Engineer: The target is a DUF2922 domain-containing protein from Globicatella: MAEVTTTNLELQIKNAAGKAKVVRVPEPSLGLDRVTTEKAAQDLIEANIFVDDSGDPYVTNVGARYVKRTVDEIYNVENEPAV

The starting binder is a nanobody, numbered sequentially rather than by an antibody scheme: QVQLVESGGGSVQPGESLRLSCQASGRISSYVYMAWYRQAPGKQRELVARITKVGRTDYGDSAWGRFTISRDNTRNTVYLQMTSLNVEDTAVYYCNGLILDPDDPDVLDNYWGRGTQVTVSS

This is the structural model for those sequences.
């Protein structure tokens, strides 16, 4: 049975309006610790990065987590051979 | 999803120039910035240059006066023109992009390329 697992690192930040935002890093280095991830998020905040069209910059470093998603596909006709 | 593919790396002698290219492909809605980073053996990855969607540029200390970042939005390509190269510029150069997720306005996706080797030796 074929399972596909993807792992993302999520840096959790709030913008100046207090809204929760996520910077998602696909295919991350595994085993990163708090010091490294906190610095990565802090660097984004200090770069005065705007999130989407709101124009509110990232200001609050909330946390970091690894997020794993596993898909065990039962069928998908687009993955089948064409006739 | 987005893939970043670097090219233009290679071996050169001190004083020579190289131009790196980073091509972005896939579902690209909008980016906040594109950047070049580098990592020499035994050193931490460092910012070389960054360009925002409105064209504002920032350069790392290592790039001082020698490197120029530019972009071609019609080809989704970012360039790093490197001149006056020296042995201390030997590193793997990585393309990086902070791109707005097309499906979730509260998410930015931070993509990295696989890197291209630049070697400067006499």
């Amino acid at each position: 049975m074929a399972e596909v697992t993807t792992t993302n690192l999520e840096l959790q930040i709030k913008n100046a309006a207090g809204k929760a935002k996520v910077v998602r890093v696909p295919e991350p280095s595994l085993g990163l610790d708090r010091v490294t991830t906190e610095k990565a998020a802090q660097d984004l905040i200090e770069a005065n990065i705007f999130v989407d069209d709101s124009g509110d910059p990232y200001v609050t470093n909330v946390g970091a987590r690894y997020v794993k998603r596993t898909v065990d596909e039962i069928y998908n006709v687009e993955n089948e051979p064409a006739v | 999803q987005v893939q970043l593919v670097e090219s233009g790396g290679g071996s050169v002698q001190p004083g020579e120039s190289l131009r790196l290219s980073c091509q972005a492909s896939g579902r690209i809605s909008s980016y906040v910035y594109m950047a070049w980073y580098r990592q020499a053996p035994g050193k931490q990855r460092e910012l070389v240059a960054r360009i925002t969607k409105v064209g504002r540029t920032d350069y790392g200390d290592s790039a001082w006066g020698r490197f120029t970042i530019s972009r071609d939005n019609t080809r989704n390509t970012v360039y790093l023109q490197m001149t006056s190269l020296n042995v201390e510029d030997t590193a793997v150069y990585y393309c990086n992009g902070l791109i707005l997720d097309p499906d979730d306005p509260d998410v930015l996706d931070n993509y990295w390329g696989r890197g291209t080797q630049v070697t400067v030796s006499s």

How does it sit?

Analyst: All structures and effects on binding here are computed, not measured. The binder's CDR3 loop runs along a target strand, pairing backbones with target Val22 and Arg24 and forming salt bridges with target Lys21 and Arg24. In CDR1, binder Tyr33 rests against target Ile49.

Engineer: In CDR3, Pro105 grazes target Lys21, Asp106 forms a salt bridge with it, and Asn110 pairs backbones with target Arg24. Do Pro105→Asn, Asp106→Pro and Asn110→Pro improve recognition?

Analyst: No, predicted recognition worsens greatly, and no reliable pose emerges. Proline lacks a backbone NH, so it may disrupt the strand pairing.

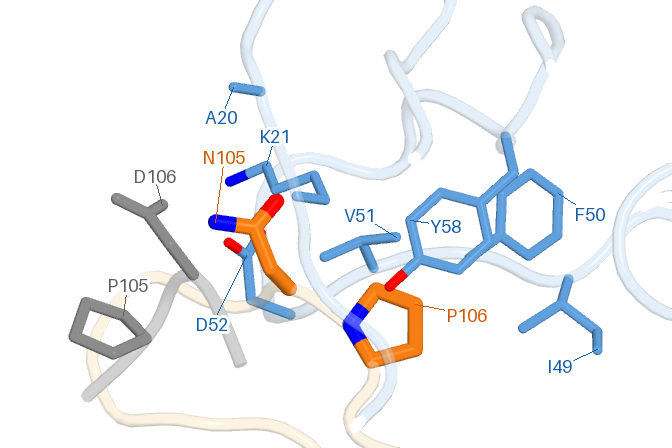
Asp106→Pro and Pro105→Asn overlaid on the earlier pose near target Lys21, with old side chains gray, new ones orange and target residues blue. Throughout, dashed lines are the polar contacts of just the one model drawn; some don't hold up in repeat predictions, and the text doesn't count them.

Engineer: Binder Asp101 forms a salt bridge with target Arg24. Does Asp101→Gln, with Asp106→Trp and Asn110→Trp, make a better binder?

Analyst: No, a worse one is predicted, with uncertain placement. Removing two acids that face positive target residues may contribute.

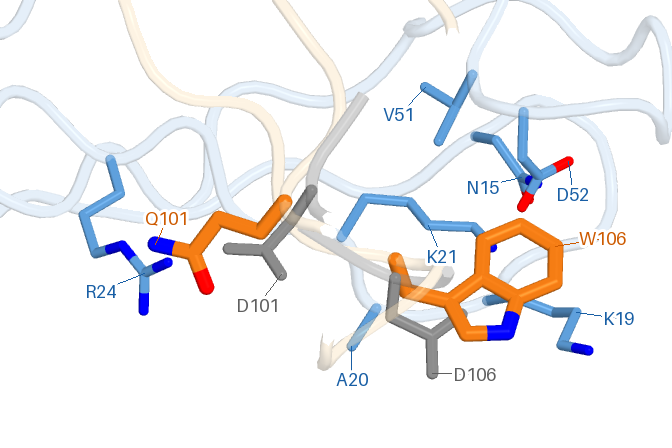
Asp106→Trp and Asp101→Gln overlaid on the earlier pose near target Lys21 and Arg24.

Engineer: CDR2's Arg50 brushes target Ala47, while CDR3's Leu108 joins the strand pairing and touches target Tyr58. Do Arg50→Leu, Leu108→Gln and Asn110→Ile strengthen the hold?

Analyst: No, predicted binding gets weaker. Without a dependable pose, the cause stays unclear.

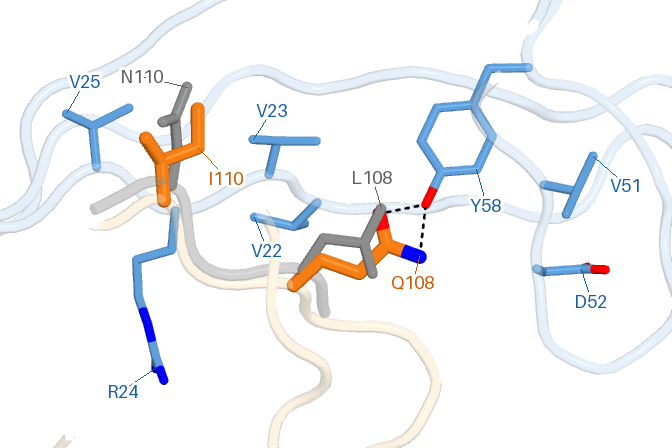
Leu108→Gln and Asn110→Ile beside target Val25 and Tyr58.

Engineer: CDR3's Leu98 lightly contacts target Val23, Leu44 and Ile49. What do Leu98→Val and Leu108→Glu do to affinity?

Analyst: They lower predicted affinity sharply. The new contacts are unresolved, but an acid may suit those largely nonpolar surroundings poorly.

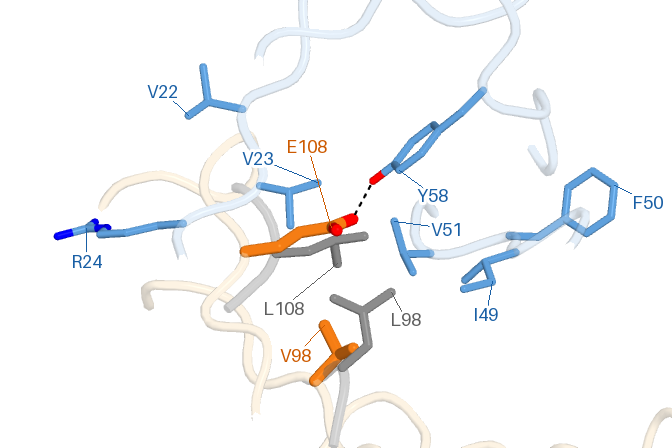
Leu108→Glu and Leu98→Val near target Val23 and Ile49.

Engineer: Binder Leu100 has no steady partner, and Val107 lies against target Arg24. Rank Leu100→Tyr with Val107→Gly against the running best.

Analyst: The running best is predicted to bind far more strongly. The variant has no clear pose; glycine may sacrifice packing and loosen the loop.

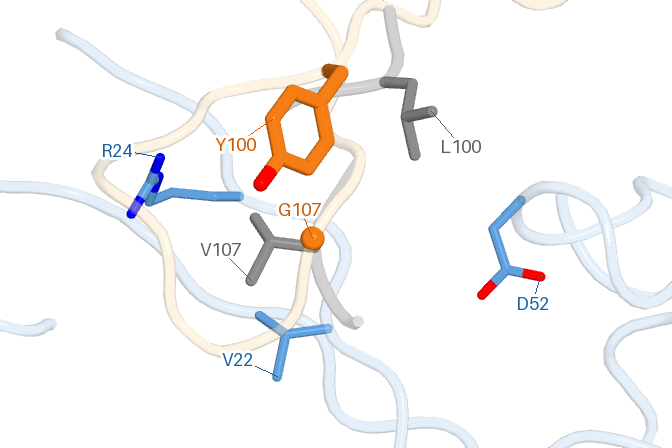
Val107→Gly and Leu100→Tyr overlaid on the earlier pose near target Val22 and Arg24.

Engineer: Binder Tyr111 rests on target Pro26. Would you keep or drop Tyr111→Arg with Leu98→Met and Leu100→Asp?

Analyst: Drop it; predicted binding suffers. Placement is uncertain, though losing an aromatic ring against proline could matter.

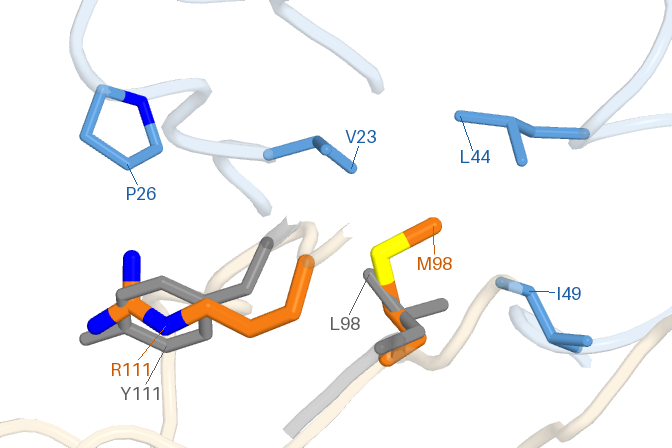
Leu98→Met and Tyr111→Arg near target Leu44 and Pro26.

Engineer: Binder Asp109 also forms a salt bridge with target Arg24. Do Asp106→Thr, Leu108→Arg and Asp109→Leu improve recognition?

Analyst: No, computed recognition is much worse, with no trustworthy pose. The loop becomes more positive, perhaps unsuitably beside target Lys21 and Arg24.

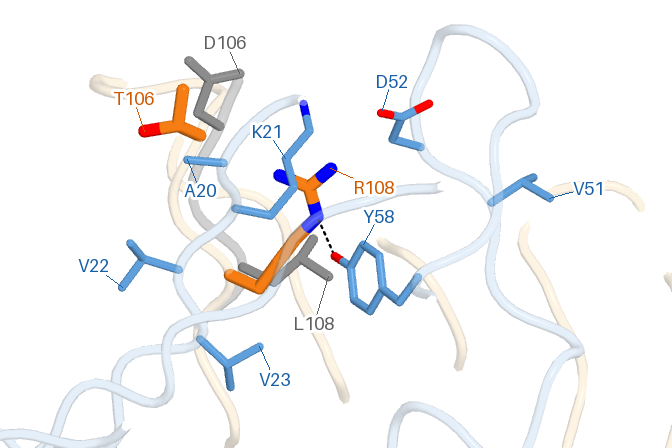
Leu108→Arg and Asp106→Thr near target Lys21 and Tyr58.

Engineer: Binder Tyr33 leans on target Ile49. Do Tyr33→Gly, Leu98→Ile and Leu108→Arg make a better binder?

Analyst: No, a far worse one is expected. It cannot be placed reliably, but removing the ring plausibly costs hydrophobic packing.

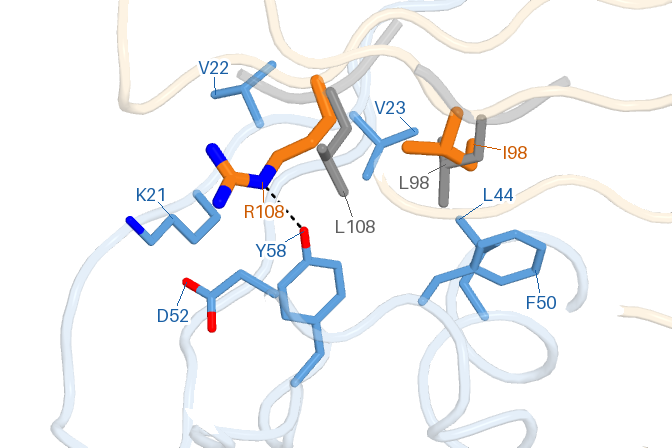
Leu108→Arg and Leu98→Ile near target Val23 and Leu44.

Engineer: Do Leu98→Tyr, Asp109→Arg and Tyr111→Arg, at positions facing target Leu44, Arg24 and Pro26 respectively, strengthen the hold?

Analyst: No, modelled binding gets much weaker, and the pose is unresolved. The added arginines may repel target Arg24.

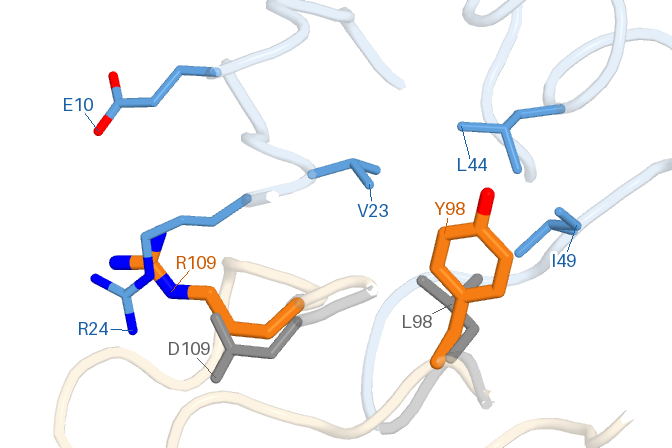
Leu98→Tyr and Asp109→Arg overlaid on the earlier pose near target Leu44 and Arg24.

Engineer: What do Asp101→Trp and Asp106→Glu, replacing partners of target Arg24 and Lys21, do to affinity?

Analyst: They lower predicted affinity greatly, leaving no convincing pose. Glutamate keeps the charge, so its extra length or the tryptophan substitution could be responsible.

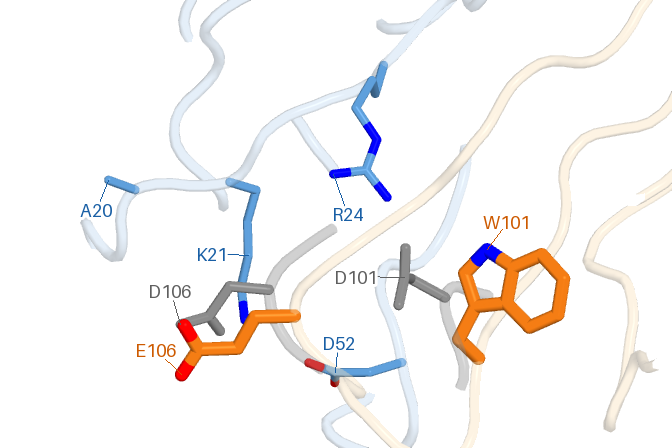
Asp106→Glu and Asp101→Trp overlaid on the earlier pose near target Lys21 and Arg24.

Engineer: Binder Asp106 and Val107 lie against those same target residues. Rank Asp106→Trp with Val107→Trp against the running best.

Analyst: The running best has far stronger predicted binding. The variant's contacts are uncertain; adjacent tryptophans may crowd the strand while giving up a salt bridge.

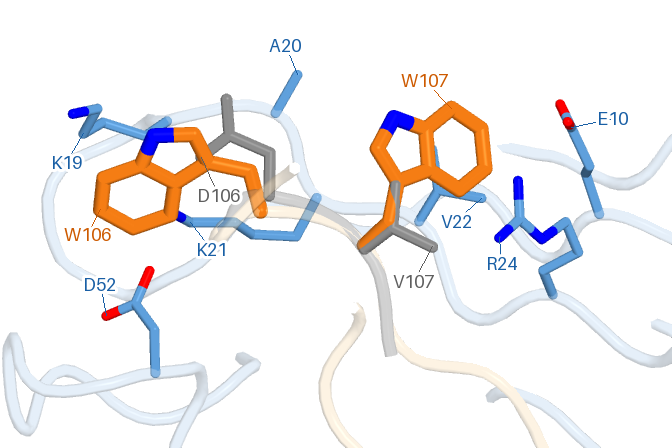
Asp106→Trp and Val107→Trp overlaid on the earlier pose near target Lys21 and Arg24.

Engineer: Would you keep or drop Val107→Asn, Leu108→Trp and Asn110→Gln, where the old residues touch target Arg24, Tyr58 and Val25?

Analyst: Drop that variant; predicted binding suffers badly, with no reliable pose to explain why. The starting design remains the running best.

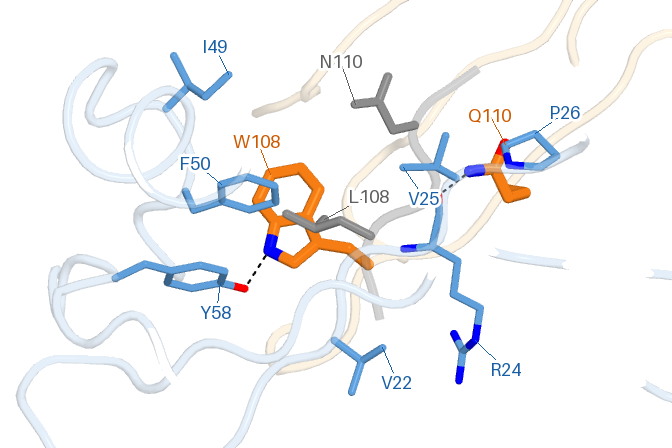
Leu108→Trp and Asn110→Gln near target Val25 and Tyr58.

Engineer: Do Leu108→Lys and Asp109→Trp, replacing the leucine against target Tyr58 and an acid paired with target Arg24, improve recognition?

Analyst: Yes, predicted recognition improves greatly, making this the running best. The pose shifts, and binder Trp109 spreads across target Asn8, Arg24 and Pro26. Binder Lys108 keeps the backbone pairing and hydrogen-bonds to target Tyr58, while binder Asp101 loses its salt bridge. A broad ring against arginine and proline may outweigh the lost charge pairs, though neither change is tested alone.

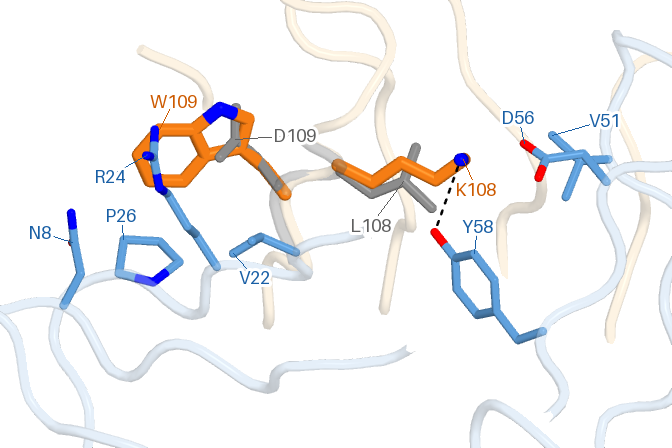
Leu108→Lys and Asp109→Trp with target Asn8, Arg24, Pro26 and Tyr58.

Engineer: Binder Arg50 now presses on target Ala47, while Val107 and the Asn110 backbone meet target Arg24. Do Arg50→Phe, Val107→Ile and Asn110→Ala make a better binder?

Analyst: Yes, they are predicted to, and all carry forward. Each keeps its contact as the pose shifts again. Binder Tyr33 reaches target Leu44, and framework Tyr37 and Leu47 engage target Asp43, though binder Lys108 loses its hydrogen bond to target Tyr58. Closer seating against the target helix may explain the gain.

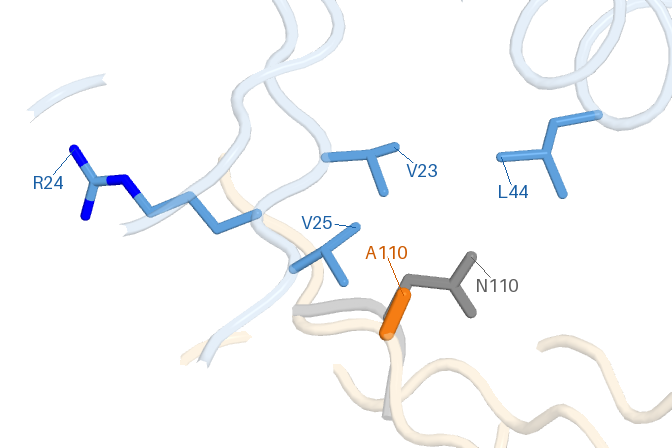
Asn110→Ala beside target Val23, Arg24 and Val25.

Engineer: Binder Asp106 now pairs with target Lys19 and Lys21, Ile107 touches target Arg24, and Lys108 touches target Ile49 and Phe50. Do Asp106→Gly, Ile107→Gln and Lys108→Arg strengthen the hold?

Analyst: No, predicted binding gets far weaker. Binder Gln107 hydrogen-bonds to target Arg24 and Arg108 contacts target Val23, but Gly106 only grazes target Lys21. Losing the salt bridges and the backbone pairing with target Val22 probably outweighs those additions.

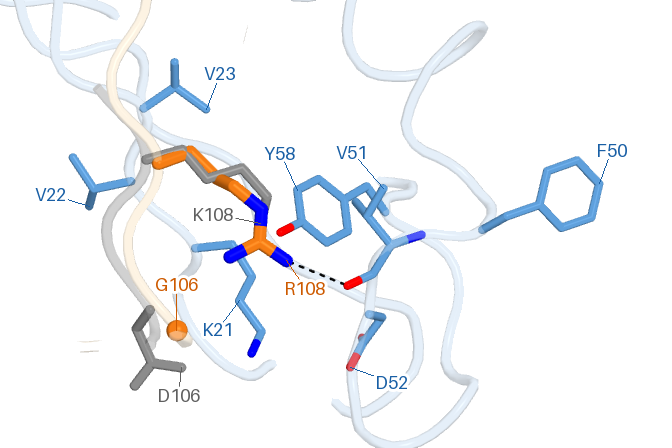
Lys108→Arg and Asp106→Gly near target Lys21, Val22 and Val23.

Engineer: CDR1's Val32 skims target Ile49, which binder Lys108 also contacts. What do Val32→Ile and Lys108→Ile do to affinity?

Analyst: They raise predicted affinity, giving a new running best. Binder Ile32 still only skims its neighbor, whereas Ile108 nestles against target Lys21, Val23 and Phe50 with backbone pairing intact. A nonpolar, strand-favoring residue plausibly suits this spot, although the changes are not separated.

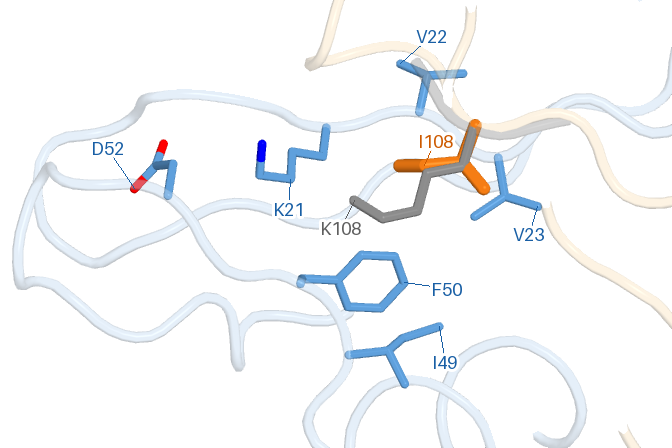
Lys108→Ile among target Lys21, Val23 and Phe50.

Engineer: Binder Ile32 brushes target Ile49, binder Phe50 meets target Ala47, and Trp109 covers target Arg24 and Pro26. Rank Ile32→Thr, Phe50→Leu and Trp109→Ile together against the running best.

Analyst: The running best is expected to bind far more strongly. Binder Thr32 has no steady contact, Leu50 makes only glancing ones, and Ile109 retains just target Pro26. Binder Asp101 regains its salt bridge, but Tyr33 and Tyr37 lose their helix contacts. The smaller side chains probably cover both surfaces less well.

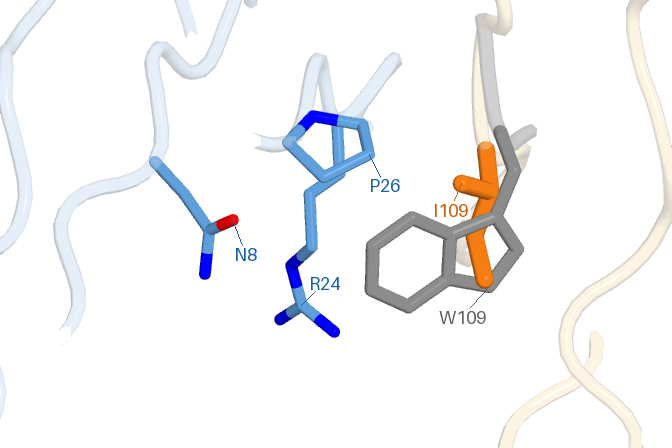
Trp109→Ile near target Asn8, Arg24 and Pro26.

Engineer: Binder Ala110 pairs backbones with target Arg24. Would you keep or drop Ala110→Phe with Phe50→Leu?

Analyst: Drop it; computed binding suffers heavily. Binder Phe110 adds packing against target Val23 and Val25, but Leu50 leaves target Ala47, and binder Tyr33 and Tyr37 again lose the helix. That repetition suggests binder Phe50 supports this patch, without proving it.

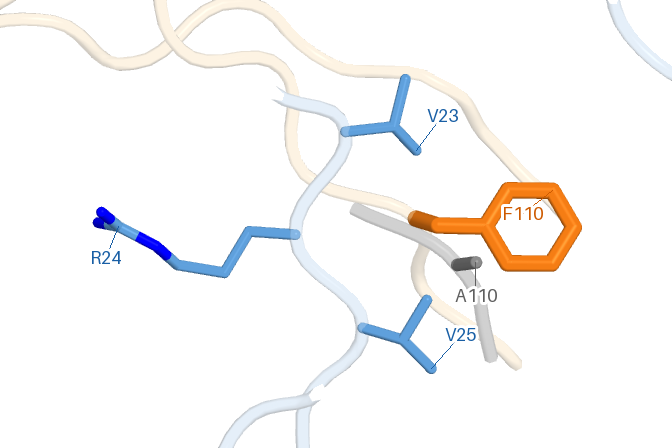
Ala110→Phe beside target Val23, Arg24 and Val25.

Engineer: Binder Ile107 and Trp109 both lie against target Arg24. Do Ile107→Val and Trp109→Asn improve recognition?

Analyst: No, predicted recognition worsens. Binder Val107 keeps that contact and Asn109 hydrogen-bonds to the arginine, but the ring's packing disappears, as does binder Tyr37's bond to target Asp43. A small polar group seems a poor substitute for the broad ring.

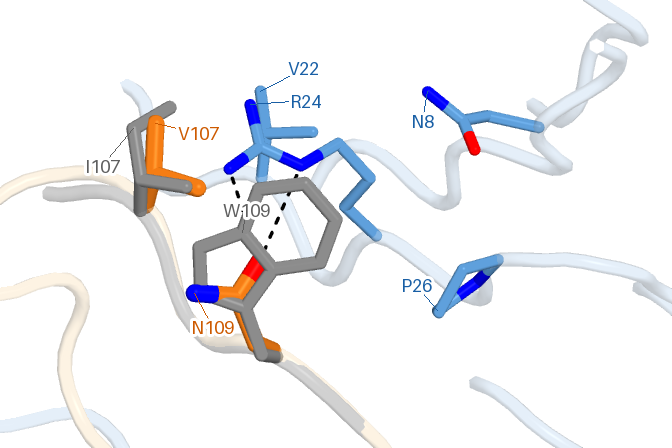
Trp109→Asn and Ile107→Val near target Arg24 and Pro26.

Engineer: Which design is best overall?

Analyst: The one carrying Val32→Ile, Arg50→Phe, Val107→Ile, Leu108→Ile, Asp109→Trp and Asn110→Ala. It has a confidently modelled interface and is predicted to bind far better than the start: QVQLVESGGGSVQPGESLRLSCQASGRISSYIYMAWYRQAPGKQRELVAFITKVGRTDYGDSAWGRFTISRDNTRNTVYLQMTSLNVEDTAVYYCNGLILDPDDPDIIWAYWGRGTQVTVSS

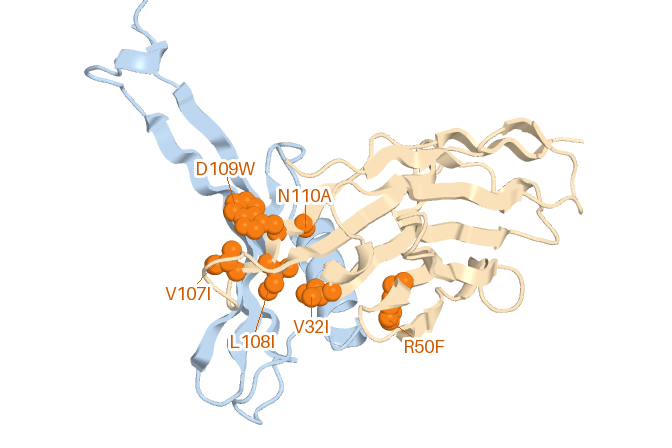
The whole final complex, with the target pale blue, the binder pale orange and side chains that differ from the start as orange spheres.

Engineer: What does this target want from a binder?

Analyst: The predictions favor a CDR3 whose positions 106, 108 and 110 pair backbones with target Val22 and Arg24. Along that binder stretch, they favor aspartate at 106 facing target Lys21, branched nonpolar residues at 107 and 108, tryptophan at 109 across target Arg24 and Pro26, a small residue at 110 and tyrosine at 111. Binder Tyr33, Tyr37 and Phe50 supply an aromatic patch against the target helix at Asp43, Leu44 and Ala47.

They disfavor proline or glycine in the paired stretch, arginine at 108, replacing binder Asp106, and trading the rings at binder positions 50 and 109 for smaller side chains. Because every variant combines changes, these preferences for individual positions remain inferences.